# Editing a minibinder against a Listeriaceae regulator

An isoleucine sits just ahead of two consecutive prolines in a loop of our target, a putative transcriptional regulator from Listeriaceae (possibly just one domain of it). This loop, its flanking strands and a nearby helix form the site for a 66-residue minibinder with two helices.

Target: MQKRKIDFSCGADVTSSVIGGKWKLQILFRLMDKTIRFNEFRRLIPEITQRMLTLQLRELEEDGIVHREIYHQIPPKVEYSLTDLGESLIPLVRAMCDWGDINKNTIINNRTITKHTKEPSQL

Starting binder: MKIKFTKKQKRNIVEFFAYRWDRLEERRKRAEARGDEGRARRVRRLLRALRRIIRAAHAIMYPDEQ

In silico complex, binder last:
Amino acid sequence: MQKRKIDFSCGADVTSSVIGGKWKLQILFRLMDKTIRFNEFRRLIPEITQRMLTLQLRELEEDGIVHREIYHQIPPKVEYSLTDLGESLIPLVRAMCDWGDINKNTIINNRTITKHTKEPSQL
Amino acid sequence: MKIKFTKKQKRNIVEFFAYRWDRLEERRKRAEARGDEGRARRVRRLLRALRRIIRAAHAIMYPDEQ
């Protein structure tokens, strides 16, 4: 299953490929200065399925962003943390979160107005 | 017949067991916090059974560690 893109047009295309989608920003946000076990992600992001979380973490690991540490003990322990490359993304993730926090109500209001007034435009 | 696992397969199996263990442990902790000793006892039995399964799987995956 090695069908992931390697033909990038620009730097924005690379970044979008690495952190894009519904879940990866939230996963990266939770890993800021932390080491996290799988179930903690499920608790912190309750809408994500186990299957989707597994896929997202594997892709972040493949991209060199997330490190998966497996402790071969009984019972076993698995922890996730950021690599050095993953840490370099944190200023971007923080800026995106800050923008979202500042503009949350504006975005909600615009979508609420659009939902109630979304009639075909005669332009 | 000798069962062989790749390094990737072994890691995936261990991750699966860690996930299942953590989930049961969370249930045990919640039951104990509520004072539900009946449920806590039942979950502790499930944890013991899971540990035995994990030990057996470990012996299969890492036969030279015995």

All structures and binding changes here are computed rather than measured. Each mutant is made from the best design so far, the current lead, and compared with it. Edits always refer to the binder.

## A18Q

Ala18, in the binder's first helix, rests against the target's Pro76, Lys77 and Val78. How would you characterise the effect of A18Q?

Very unfavourable: predicted binding suffers greatly. No reliable pose emerges, but glutamine is probably too large for this close fit.

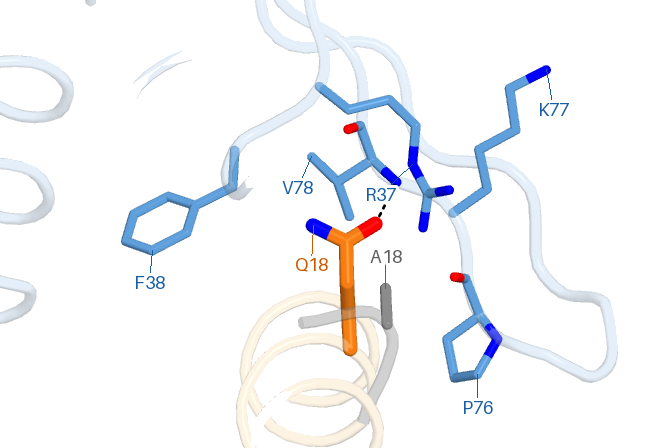
A18Q near the target's Arg37, Phe38, Pro76, Lys77 and Val78, with the old side chain gray, the new one orange and target residues blue. Only one of the repeated predictions is pictured each time, with dashes for its possible hydrogen bonds; the discussion ignores those that don't recur across predictions.

## F17H/E26Q/R55G

The binder's Phe17 lies on the target's Pro76, Glu26 grazes the target's Asn39, and Arg55, in the second helix, leans on the target's Ile74. Do these edits tighten or loosen binding?

They loosen it, by the look of the prediction, and the pose is uncertain. Reduced packing on the loop could be responsible, though no edit can be singled out.

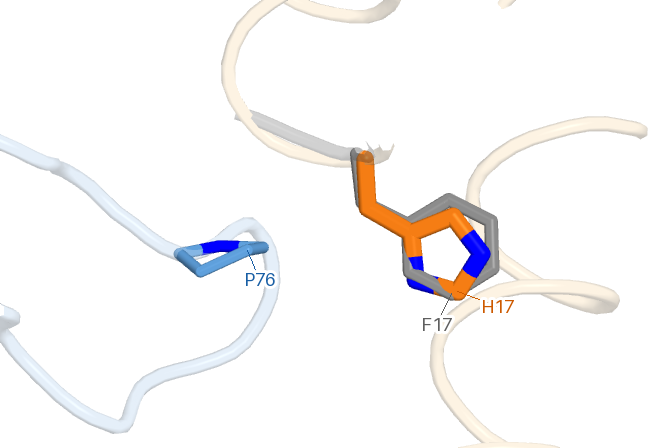
F17H beside the target's Pro76.

## R23L

The binder's Arg23 sits near a like charge, the target's Arg42. Does the R23L mutant outperform the current lead?

No, they are predicted to perform alike, so the edit is dropped. Leucine only brushes the target's Asn39, and removing the repulsion apparently achieves little by itself.

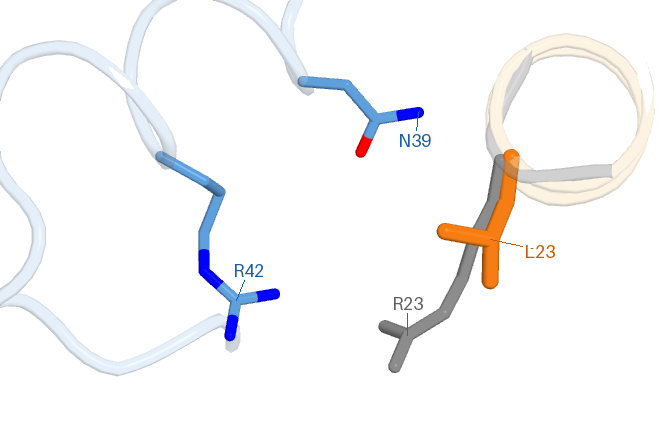
R23L near the target's Asn39 and Arg42.

## R30E/R51A/H58Y

The binder's Arg30 has no lasting contact, Arg51 skims the target's Ile74 and Pro75, and His58 packs against that same Ile74. Do these edits damage the interface?

No, they benefit predicted binding, and this mutant becomes the current lead. Tyr58 covers the target's His72, Gln73 and Ile74 and hydrogen-bonds to the Gln73 backbone, while Glu30 and Ala51 make little or no contact.

Elsewhere, the binder's Trp21 replaces Val14 on the target's Pro76, and the binder's Tyr62 and Glu65 gain contacts with the target's His72. The larger ring at 58 plausibly helps, but it is not tested alone.

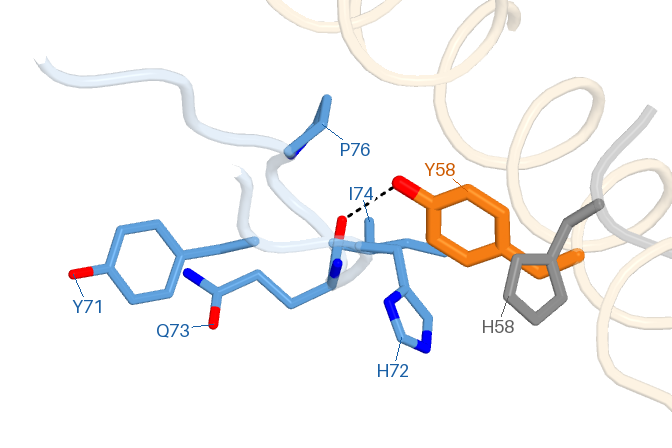
H58Y along the target's Tyr71, His72, Gln73, Ile74 and Pro76.

## E15K

The binder's Glu15 packs against the target's Arg68 and Val78, forming a salt bridge with the arginine. Is E15K likely to hurt the interaction?

Yes, it is predicted to hurt. Lysine still reaches Val78 but puts a positive charge beside Arg68, which probably repels it.

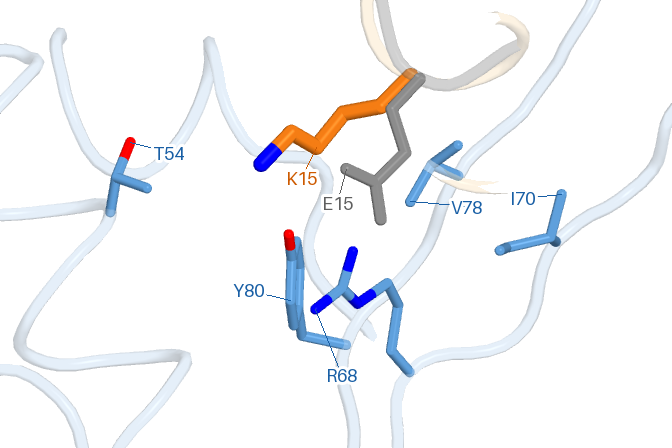
E15K among the target's Thr54, Arg68, Ile70, Val78 and Tyr80.

## V14Q/Y58L

The binder's Val14 sits on the target's Ile70 and His72, while Tyr58 spans the target's loop from His72 to Ile74. What effect does this pair have?

A severely unfavourable one on predicted binding, leaving no dependable pose. Glutamine brings polarity to a packed spot and leucine lacks tyrosine's ring and hydroxyl, so either could be responsible.

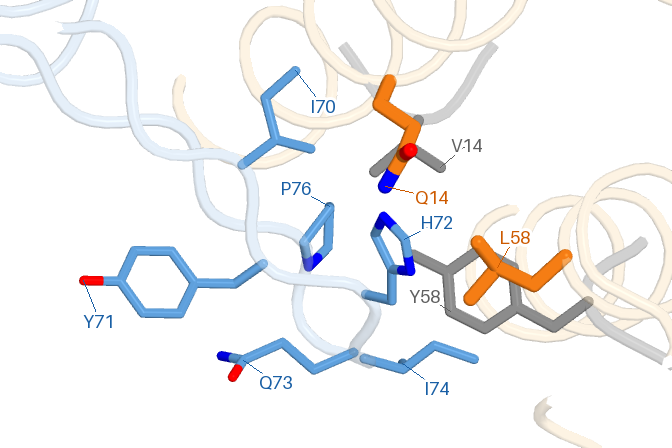
V14Q/Y58L near the target's Ile70, His72, Gln73, Ile74 and Pro76.

## M1G/R23D/A51R

The binder's Met1 makes no persistent contact, Arg23 remains near the target's Arg42, and Ala51 just reaches the target's Ile74. Is binding tightened or loosened?

Tightened, according to the model, and all three edits carry forward. The restored Arg51 packs on Ile74, Asp23 lightly touches the target's Asn39, and Gly1 stays uninvolved. Extra packing and an acid near the target's arginines may both contribute.

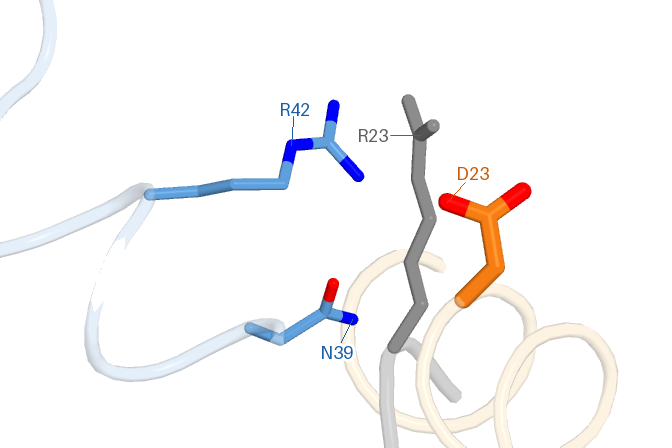
R23D near the target's Asn39 and Arg42.

## E26D

The binder's Glu26 makes only glancing contact with the target's Asn39. Does the E26D mutant outperform the current lead?

Yes, it is predicted to, and it takes over. Asp26 hydrogen-bonds to Asn39 and forms a salt bridge with the target's Arg43. The charge is unchanged, so the shorter side chain seems to place it better.

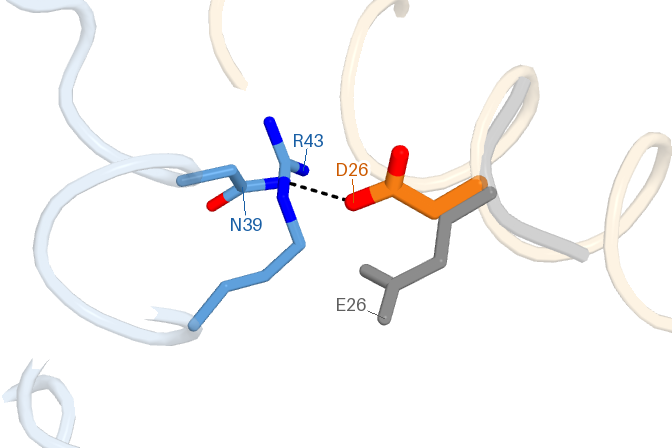
E26D with the target's Asn39 and Arg43.

## D22N

The binder's Asp22 forms a salt bridge with the target's Arg37. Does D22N damage the interface?

Yes, modelled binding suffers badly. Asn22 rests on the target's Asn39 without that bridge. The binder's Ala18 and Tyr19 also lose packing on the strand carrying the target's Val78, and a new bridge from the binder's Asp26 to the target's Arg42 does not compensate. Since asparagine is about the size of aspartate, charge is probably what matters.

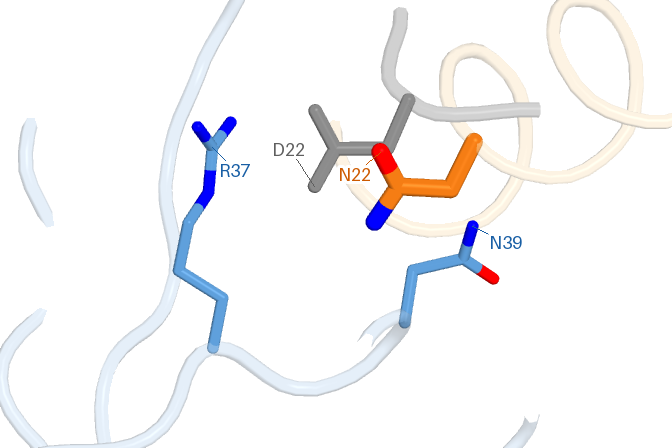
D22N with the target's Arg37 and Asn39.

## N12A/E15A

The binder's Asn12 has no stable contact, while Glu15 pairs with the target's Arg68 and packs on its Val78. Are these edits likely to hurt?

No, they are predicted to help, and both join the current lead. Ala12 stays clear of the target and Ala15 only skims it, but the binder's Tyr19 now hydrogen-bonds to Arg68. Alanine may make room for that bond and also steady the helix. The salt bridge looks dispensable, so lysine's earlier trouble was more likely its own charge.

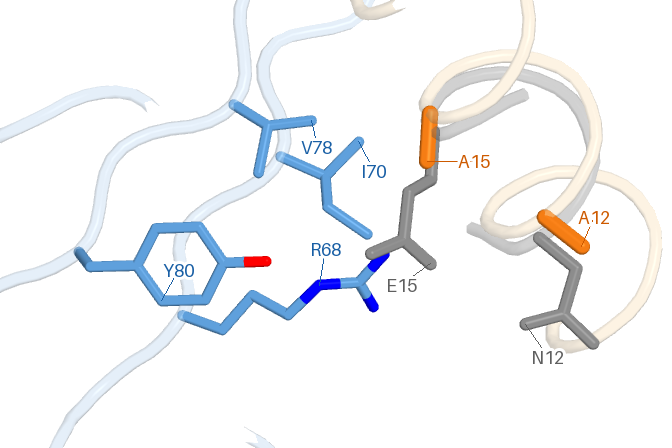
N12A/E15A near the target's Arg68, Ile70, Val78 and Tyr80.

## D22K

The binder's Asp22 still pairs with the target's Arg37. How would you characterise reversing its charge?

Strongly unfavourable for predicted binding. Lys22 lies on the target's Asn39, and the binder's Ala18 and Tyr19 lose strand contacts, including the bond to the target's Arg68. New contacts, such as the binder's Arg11 with the target's Glu61, suggest that the helix shifts without its anchor.

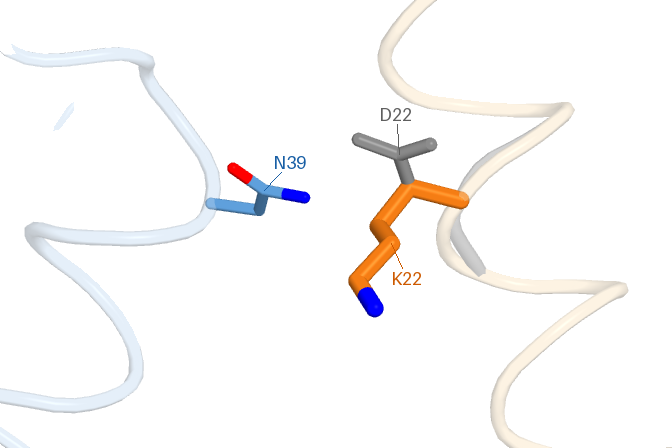
D22K near the target's Asn39, with the old binder laid onto the new pose.

## R11K/D23Y

The binder's Arg11 packs on the target's Ile70, close to the like charge of Arg68. The binder's Asp23 by now hydrogen-bonds to the target's Asn39. Do these edits tighten or loosen binding?

They loosen it, in the prediction. Lys11 keeps the packing, while Tyr23 hardly meets Asn39. The lost hydrogen bond may matter, but so may the lost arginine.

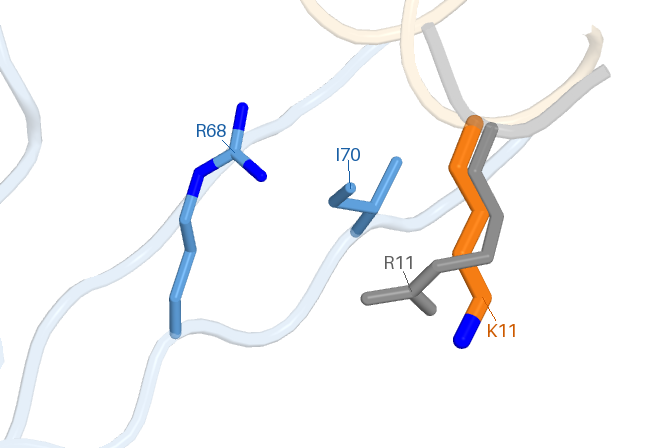
R11K near the target's Arg68 and Ile70.

## R11V

This time the binder's Arg11, lying on the target's Ile70 near Arg68, changes alone. Does the R11V mutant outperform the current lead?

No, it is predicted to underperform by a wide margin. Valine still packs on Ile70 and removes the like charge, so the contacts do not explain the loss.

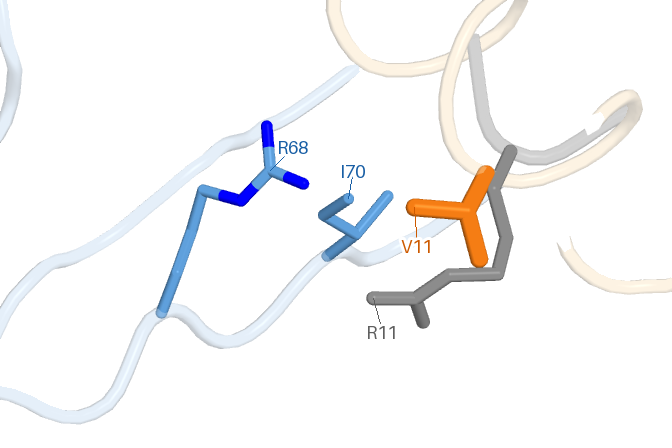
R11V near the target's Arg68 and Ile70.

## D22K/D23N

The binder's Asp22 and Asp23 engage the target's Arg37 and Asn39, respectively. Does changing both damage the interface?

Yes, computed binding suffers heavily. Asn23 holds no contact, and Lys22 settles on Asn39 with the same rearrangements as before. D22K alone is so costly that this says little about D23N.

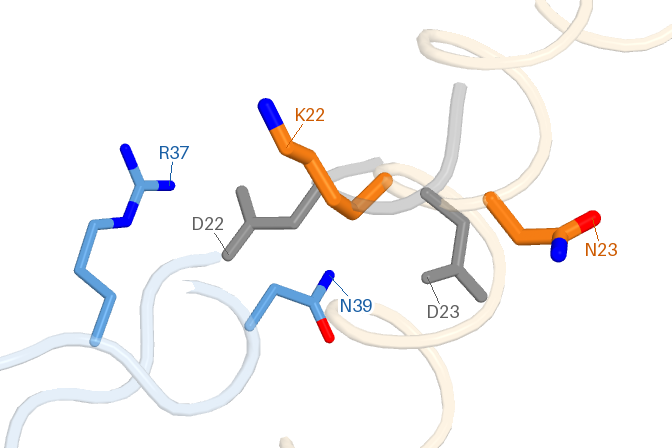
D22K/D23N with the target's Arg37 and Asn39.

## W21L

The binder's Trp21 lies across the target's Pro75 and Pro76. Is W21L likely to hurt the interaction?

Yes, it is predicted to hurt a great deal. Leucine touches both prolines, and the binder's Tyr58 gains a bond to the target's His72 backbone. However, the binder's Phe17 loses its packing on Pro76, and Arg51 and Ile54 lose theirs on the target's Ile74. The broad tryptophan ring probably seats the loop against its neighbours.

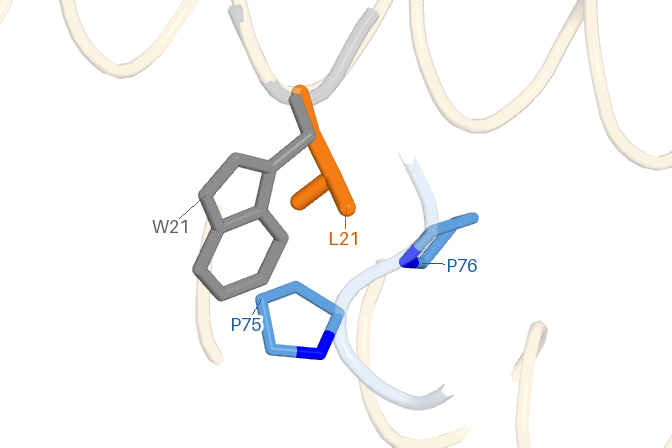
W21L against the target's Pro75 and Pro76.

## D22W/D26N/R55Y

The binder's Asp22 pairs with the target's Arg37, Asp26 with its Asn39 and Arg43, and Arg55 rests on its Ile74. What is the effect of these edits?

Very unfavourable: predicted binding falls sharply. Trp22 packs on the target's Asn39 and Pro75 and bonds to its Pro76 backbone, Tyr55 stays on Ile74, and Asn26 merely grazes the target's Arg42. Both salt bridges and the bond from the binder's Asp23 disappear, which likely outweighs the new contacts.

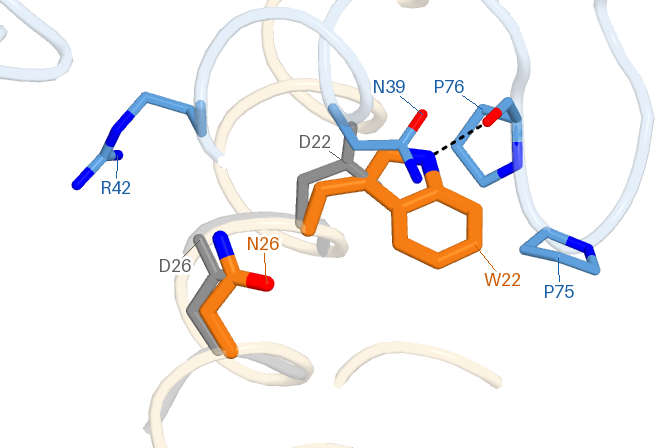
D22W/D26N near the target's Asn39, Arg42, Pro75 and Pro76, with the old binder laid onto the new pose.

## F17G/R55M/Y58D

The binder's Phe17, Arg55 and Tyr58 all pack against the target's loop, between His72 and Pro76. Is binding tightened or loosened?

Greatly loosened, by the look of the model. Gly17 scarcely reaches Pro76, while Met55 stays on Ile74. Asp58 touches His72 and Ile74 and bonds to the histidine, but loses Gln73. The binder's Asp23 also releases the target's Asn39. Removing two aromatic rings probably costs packing, and glycine may weaken the helix.

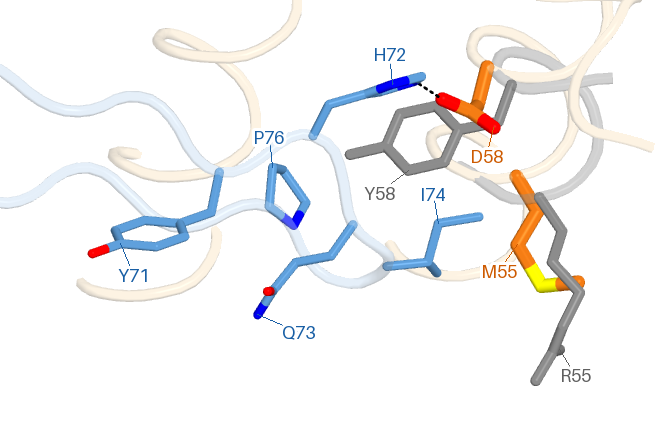
R55M/Y58D along the target's Tyr71, His72, Gln73, Ile74 and Pro76.

## What this target wants

The best design is the lead reached with N12A/E15A. It carries M1G/N12A/E15A/R23D/E26D/R30E/H58Y and is predicted to bind far better than the start, with a confidently modelled interface.

Final binder: GKIKFTKKQKRAIVAFFAYRWDDLEDRRKEAEARGDEGRARRVRRLLRALRRIIRAAYAIMYPDEQ

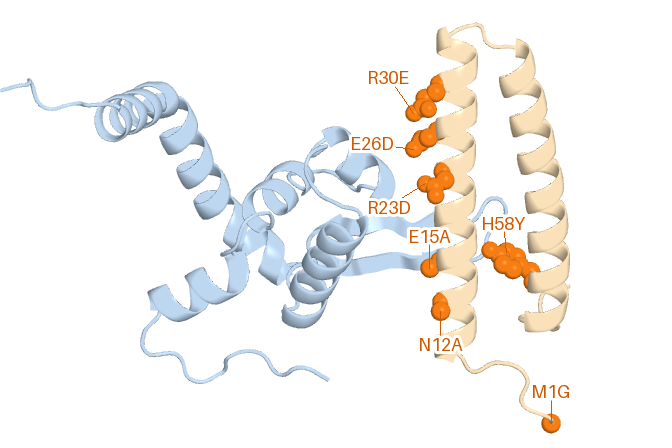
The final complex, with the target pale blue, the binder pale orange and side chains that differ from the start as orange spheres.

The predictions favor enclosing the target's loop from His72 to Pro76 with large side chains. Trp21 is the clearest case, supported by the binder's Phe17, Tyr58 and the packing of positions 51, 54 and 55, though none of those is tested alone.

Facing the target's Arg37, Asn39 and Arg43, the predictions favor short acids: Asp22 above all, then Asp26 and probably Asp23. Against the target's strands, they favor a small Ala18, alanine at 15 with Tyr19 bonding to the target's Arg68, and Val14 and Arg11 on the target's Ile70.

The changes they disfavor are losing the negative charge at binder position 22, adding bulk at 18, placing a positive charge at 15, and shrinking Trp21 or Arg11.